The binder covered a patch of β-strands and adjoining loops on a PTS EIIA type-1 domain-containing protein from Lactiplantibacillus. This surface mixed threonines and accessible backbone groups with a methionine, a valine and a tyrosine, and carried charges on an arginine and a glutamate.

Target sequence: MTQTMTKLTIVAPIAGLVQPTTSGVAGFTISPAEGNAVAPVTGTVTEVDAEALRIVIMTREGVQVTVALSQSQLQLGCQPCEALVRVGNYVKAGQVLVAIDLMTLQQLKKPIQVLTTIASMPDNLEMIKTNQDVKVDTPIARLY

Starting binder, a helical miniprotein of 79 residues: NLYEEFRKKYPKKVKKAIRDGVDIIRQHKELGIDDDFINMNLYAIILNFVLKYVKNREDAEEIAREILKKVLEQYKKEN

The two are predicted to dock like this:
Amino acid sequence: MTQTMTKLTIVAPIAGLVQPTTSGVAGFTISPAEGNAVAPVTGTVTEVDAEALRIVIMTREGVQVTVALSQSQLQLGCQPCEALVRVGNYVKAGQVLVAIDLMTLQQLKKPIQVLTTIASMPDNLEMIKTNQDVKVDTPIARLY
Amino acid sequence: NLYEEFRKKYPKKVKKAIRDGVDIIRQHKELGIDDDFINMNLYAIILNFVLKYVKNREDAEEIAREILKKVLEQYKKEN
């Protein structure tokens, strides 16, 4: 008989429609509806890639969680997003990571998703919410 | 010694990495974050930095461990 405890809760980094990843990678995608992107977990920022707006957060549990755009800013041909954190910053879930000019993104008519992925062989991932609109900072998944 | 070869090739970058590491420790300790978490994250940050210049994973890990050691030593001197 296995006893299950929540290891880590992962919240929506942005408001919008939550969907599963198309690649089978552990995580979820959000088609953004409003707001800026926030940290989906509490931890230390270990990587920031301004081109992809790829931000990696290492949690207390030793889990690496990545927030990134589905297309790089080079592929978009403009810079609608700005990373507001640096490597070494400690962030709390819900803290703003990326300023997003959503109006500009919508004018480009290029579909952009915000990817939240979990690296390094996560334990069991349970989806709390999927295929629905959520507010930022809403619990979306948990590791146990 | 892989660390000394790396330091000689990238002296300003190593100096900055050590300074940045000390600042990370200080900031996290001021927030009450425990040493085990700090060390895990600091190693990951240092390894990511080294991997930009050293593609052999085992070599990069050895260099990163030595840089982490230097960061911890420098932090103790200052605090």

From the binder's second helix and the following loop, Ile24 lay against target Gly88, while His28, Leu31 and Ile33 gathered around target Tyr90. Binder His28 also hydrogen-bonded to target Thr44, and binder Asp34 formed a salt bridge with target Arg60. The third helix laid Phe37, Met40, Asn41, Ile45 and Asn48 across the strands.

All structures and outcomes here came from computation, not from measurement. Each mutant was made from, and compared with, the best binder so far, called the reference.

## Mutant 1: position 37

Glutamine in place of Phe37 was expected to enhance affinity. The phenyl ring had rested against target Gly43, Thr44, Thr59, Arg60 and Tyr90. Glutamine kept the Arg60 contact and hydrogen-bonded to the Thr59 backbone, while binder Asn41 gained a bond to target Thr44. Satisfying polar groups apparently outweighed the lost packing. This mutant became the reference.

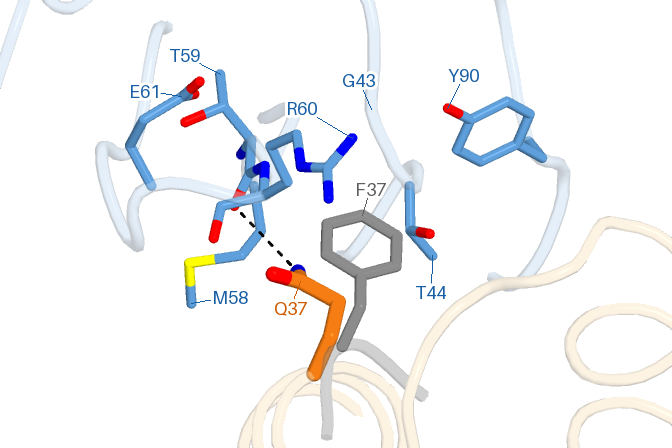
Glutamine (orange) in place of Phe37 (gray), with target residues in blue, including Thr44, Thr59, Arg60 and Tyr90. Throughout, dashed lines are the polar contacts of just the one model drawn; the description keeps to bonds found in a majority of the models.

## Mutant 2: position 24

Glycine in place of Ile24 was expected to reduce affinity sharply, and the binder could no longer be placed reliably. Removing the side chain that had covered target Gly88 may have left a gap, and glycine may also have loosened the second helix.

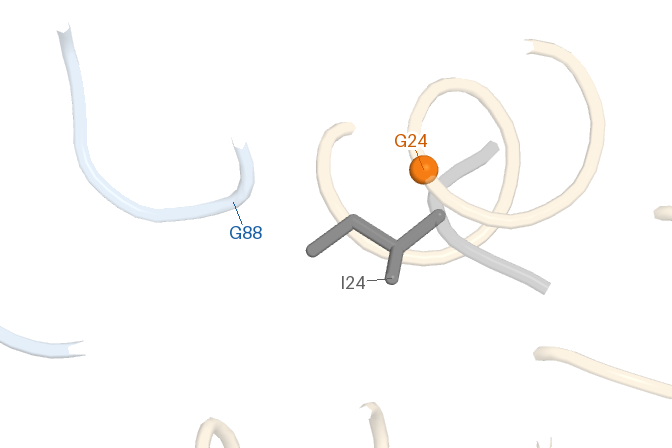
Glycine in place of Ile24, beside target Gly88.

## Mutant 3: positions 27 and 37

Asparagine in place of Gln27, with histidine in place of Gln37, greatly reduced predicted affinity. Position 27 had no lasting target contact in either form. Histidine bonded to the backbone of target Arg60 instead of Thr59, and binder Asp34 regained its salt bridge. These contacts did not explain so large a loss, and neither edit could be blamed alone.

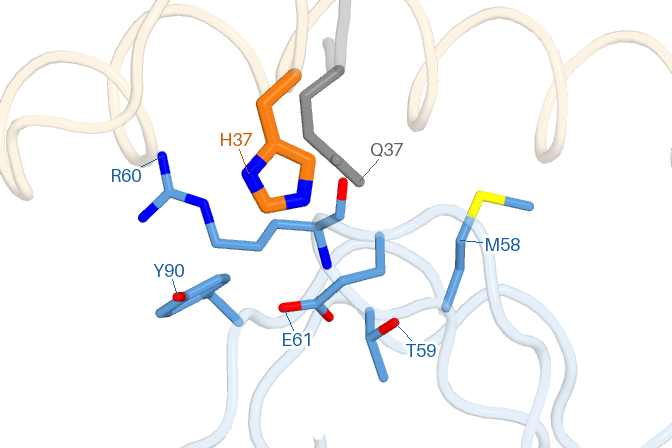
Histidine in place of Gln37, near target Thr59 and Arg60.

## Mutant 4: position 15

Glutamate in place of Lys15 left expected affinity about the same. Neither side chain engaged the target, which probably made the charge reversal harmless. Binder His28 switched its hydrogen bond from target Thr44 to the Gly88 backbone. The edit was not kept.

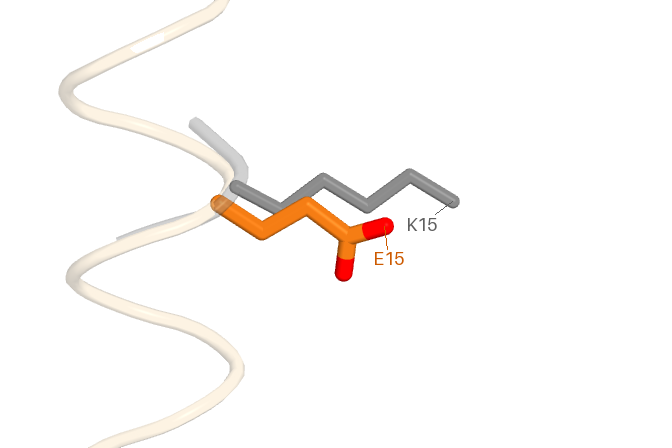
Glutamate in place of Lys15, with no target residue near enough to draw.

## Mutant 5: position 37

With tyrosine in place of Gln37, no real change in affinity was expected. The ring restored much of phenylalanine's packing, and the residue hydrogen-bonded to target Thr44 and the backbones of Thr44 and Met58. However, binder Asn41 lost its bond to target Thr44, and binder Ala44 lost contact with target Thr46. Gains and losses may have cancelled, and glutamine stayed.

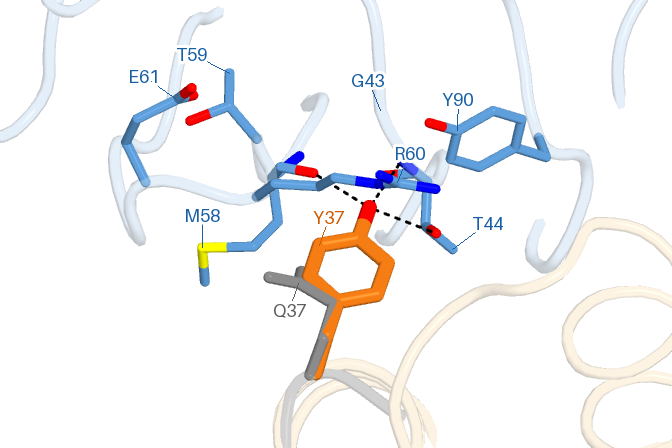
Tyrosine in place of Gln37, among target Thr44, Met58, Thr59, Arg60 and Tyr90.

## Mutant 6: positions 24 and 37

Arginine in place of Ile24 and leucine in place of Gln37 were together expected to reduce affinity severely. No dependable binding arrangement emerged. Leucine could not supply glutamine's hydrogen bond to target Thr59, and arginine brought length and charge to the position facing target Gly88, so either could have been responsible.

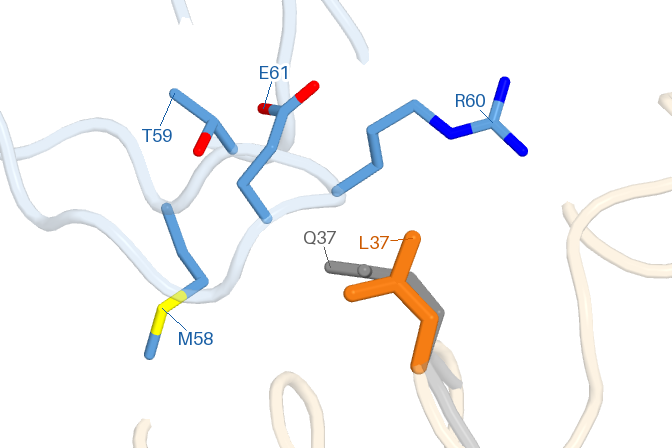
Leucine in place of Gln37, overlaid on the reference pose near target Thr59 and Arg60.

## Mutant 7: position 28

Methionine in place of His28 brought a large reduction in expected affinity and left the binder's position uncertain. Histidine had both touched and hydrogen-bonded to target Thr44. A flexible thioether was presumably a poor substitute for a compact ring able to donate or accept a hydrogen bond.

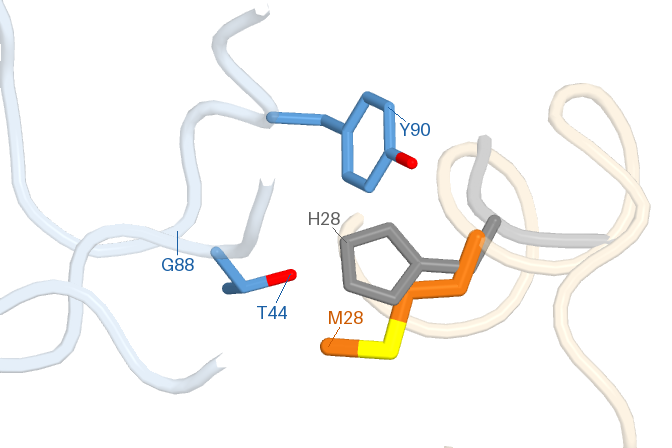
Methionine in place of His28, overlaid on the reference pose beside target Thr44, Gly88 and Tyr90.

## Mutant 8: position 48

Aspartate in place of Asn48 was expected to reduce affinity greatly. The amide had hydrogen-bonded to the backbone of target Thr46. Aspartate lost that bond and sat against target Glu47. Since the two side chains are almost the same shape, the likely cause was exchanging a hydrogen-bond donor for a repelling charge.

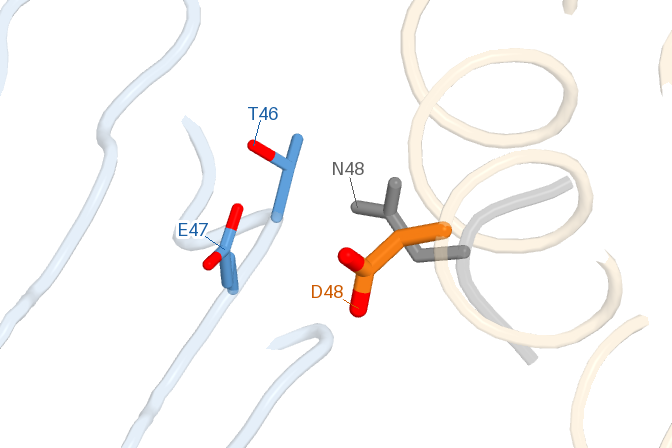
Aspartate in place of Asn48, beside target Thr46 and Glu47.

## Mutant 9: position 28

Tyrosine in place of His28 reduced predicted affinity. The binder adopted a different pose, in which tyrosine bonded to target Gln64 and leaned on target Ala119. Perhaps the longer ring could not reproduce histidine's fit at target Thr44. The new contacts belonged to another arrangement and were no simple addition to the old interface.

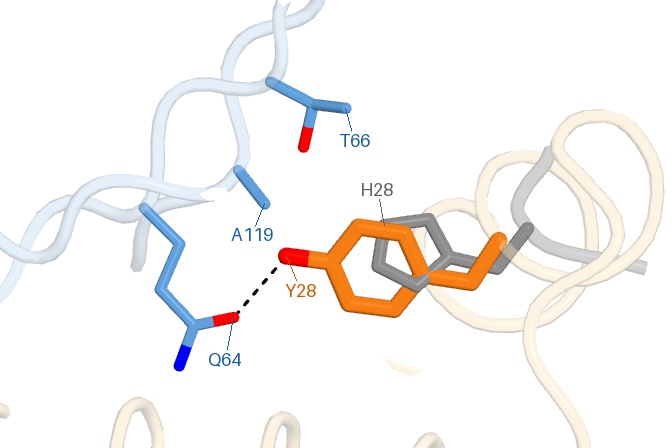
Tyrosine in place of His28, with the reference binder overlaid on the new pose near target Gln64, Thr66 and Ala119.

## Mutant 10: positions 24 and 41

With tyrosine in place of Ile24 and isoleucine in place of Asn41, a steep reduction in affinity was expected. The modelled complex was too uncertain to interpret. Tyrosine may have crowded target Gly88, or the β-branched isoleucine may have fitted badly where asparagine had bonded to target Thr44.

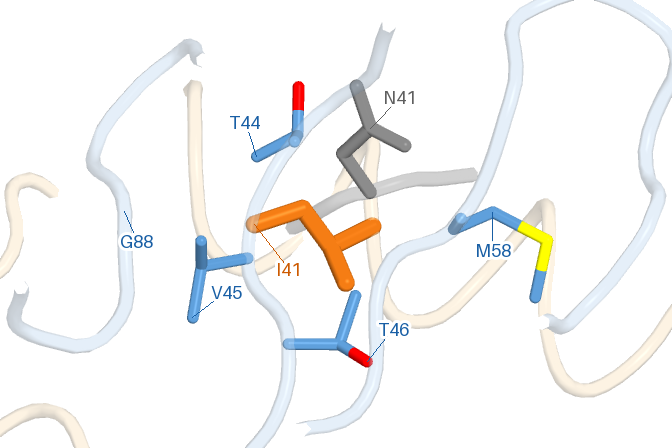
Isoleucine in place of Asn41, near target Thr44, Thr46 and Met58.

## Mutant 11: position 31

Glutamine in place of Leu31 was expected to reduce affinity by a wide margin. Leucine had lain against target Tyr90, whereas glutamine only grazed it. Binder His28 also switched its bond to target Gly88, but that had been harmless in mutant 4, so lost hydrophobic packing was the likelier cause.

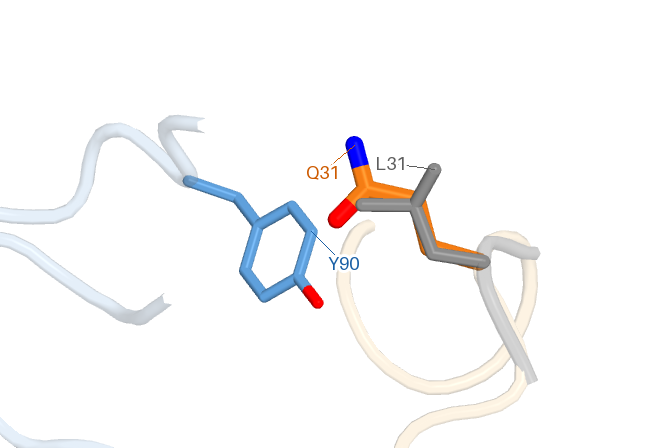
Glutamine in place of Leu31, beside target Tyr90.

## Mutant 12: positions 40 and 48

Combining isoleucine in place of Met40 with valine in place of Asn48 strongly reduced expected affinity, and gave no trustworthy pose. Methionine had reached target Met58 and Gly62, and asparagine had bonded to target Thr46. Two β-branched residues could have sacrificed both interactions and strained the helix, but their effects were not separated.

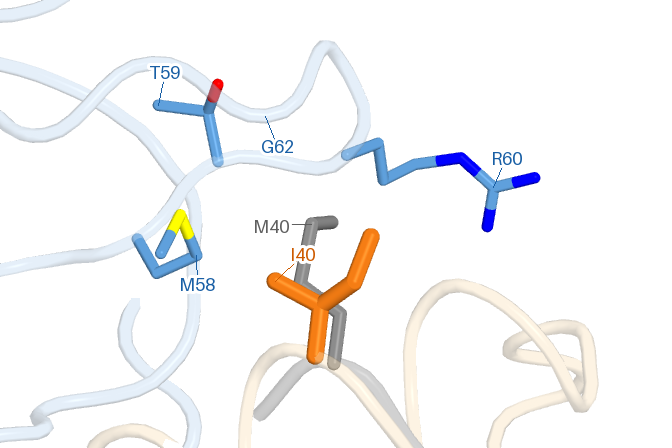
Isoleucine in place of Met40, near target Met58 and Gly62.

## Mutant 13: positions 31 and 37

Glutamate in place of Leu31, alongside histidine in place of Gln37, was expected to reduce affinity. Glutamate maintained contact with target Tyr90 but set a charge against its ring. Histidine again bonded to the backbone of target Arg60 instead of Thr59. This pair alone could not show which mattered.

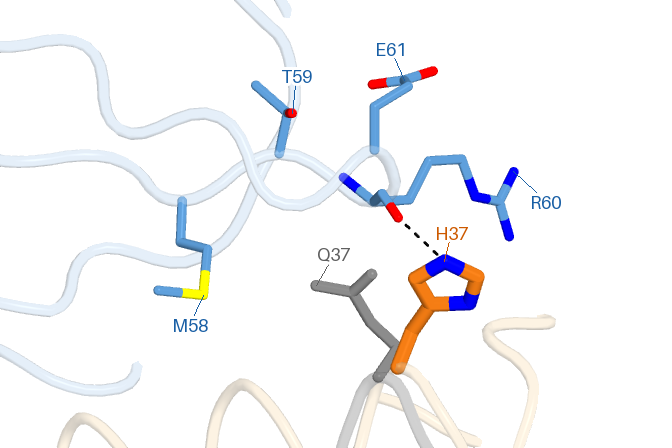
Histidine in place of Gln37, near target Met58, Thr59 and Arg60.

## Mutant 14: position 31

On its own, glutamate in place of Leu31 also reduced predicted affinity, so the preceding loss did not require histidine. Contact with target Tyr90 persisted, suggesting that the ring preferred a nonpolar partner. Glutamine's weaker contact there might explain why it had fared worse still.

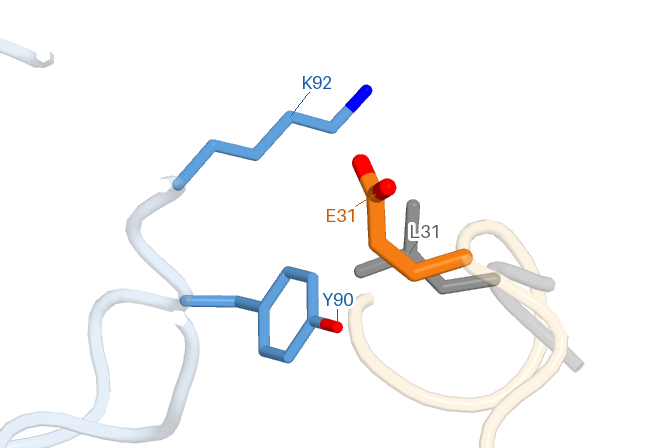
Glutamate in place of Leu31, near target Tyr90 and Lys92.

## Mutant 15: positions 24 and 41

Asparagine in place of Ile24 and leucine in place of Asn41 left predicted affinity essentially unchanged. Asparagine only brushed target Gly88, and leucine rested on target Thr44 without the former hydrogen bond. Neither original side chain seemed indispensable, although one edit might have offset the other. Neither was carried forward.

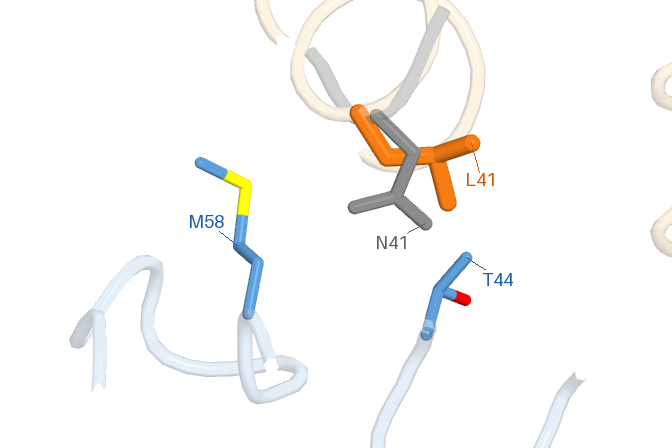
Leucine in place of Asn41, beside target Thr44 and Met58.

## Mutant 16: positions 24 and 45

For phenylalanine in place of Ile24 with valine in place of Ile45, the expectation was a major reduction in affinity. The isoleucines had covered target Gly88, Thr46 and Val87, and the mutant found no convincing placement. As in mutants 6 and 10, bulk at position 24 was suspect but came with another edit.

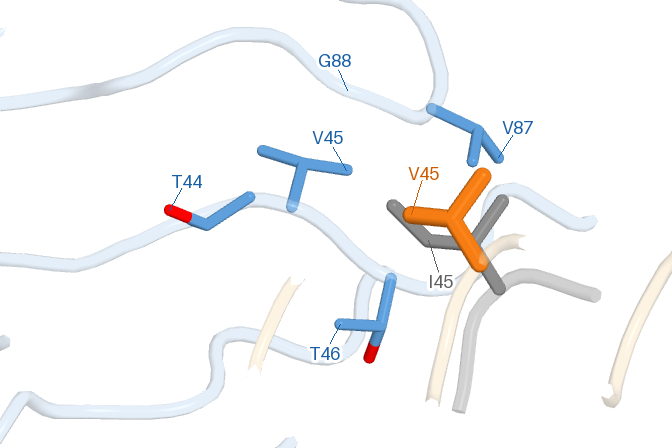
Valine in place of Ile45, near target Thr46, Val87 and Gly88.

## Mutant 17: position 45

Valine in place of Ile45, alone, was expected to leave affinity much as it was. Valine still reached target Val87 but not Thr46, and binder Met40 lost its contacts while binder His28 gained one with target Tyr90. This tolerance pointed to Phe24, alone or in combination, as the preceding mutant's problem. The reference retained Ile45.

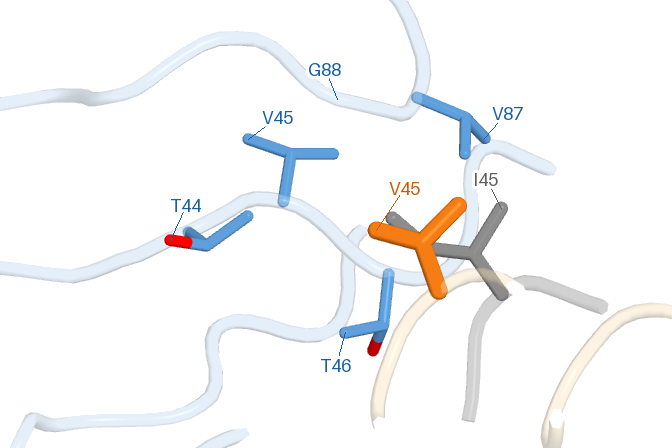
Valine in place of Ile45, beside target Thr46 and Val87.

## Mutant 18: positions 37 and 41

Histidine in place of Gln37, with alanine in place of Asn41, was expected to enhance affinity greatly. Histidine kept the bond to the target's Thr59 backbone, added one to Thr44, and lay against Thr59 and Arg60. Alanine touched target Thr44 without bonding to it, and binder His28 regained contact with target Tyr90.

With binder Asn41 present, His37 had bonded to target Arg60 instead, so the smaller neighbour may have given it access to Thr44. Neither edit was tested alone, and the credit went to the pair. This mutant became the reference.

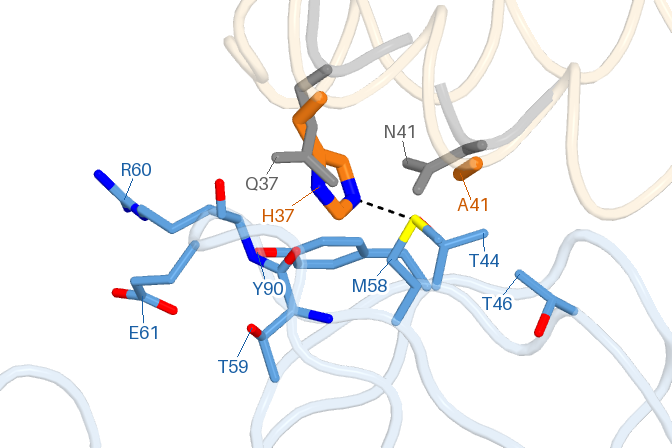
Histidine in place of Gln37 and alanine in place of Asn41, near target Thr44, Thr59, Arg60 and Tyr90.

## What the predictions favored

Mutant 18 was the best design overall, with predicted affinity far above that of the start. It differed only by histidine in place of Phe37 and alanine in place of Asn41.

Final sequence: NLYEEFRKKYPKKVKKAIRDGVDIIRQHKELGIDDDHINMALYAIILNFVLKYVKNREDAEEIAREILKKVLEQYKKEN

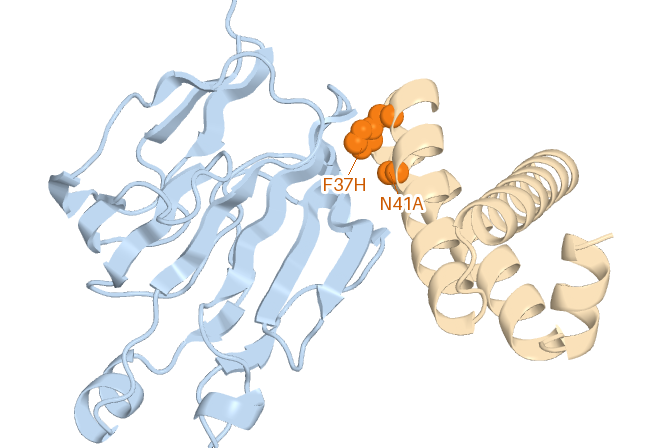
The whole final complex, with the target pale blue, the binder pale orange, and the edited His37 and Ala41 side chains as orange spheres.

The predictions favored a binder that hydrogen-bonded to the target's Thr44 and accessible backbone, with nonpolar contacts around those bonds. On the binder, that meant histidine at 28, histidine at 37 paired with a small residue at 41, and a neutral amide at 48 for the backbone of target Thr46. Hydrophobic Leu31 suited target Tyr90, and a medium-sized residue at 24 suited target Gly88. Binder position 45 accepted isoleucine or valine against target Val87, while Ile33 and Met40 supplied packing whose value was never isolated.

The edits to avoid were negative charge at 48 beside target Glu47, polar residues at 31, methionine or tyrosine at 28, and glycine or, probably, bulky residues at 24. The predictions rewarded well-placed hydrogen bonds more than extra contact alone, and the best side chain at one position appeared to depend on its neighbour a helical turn away.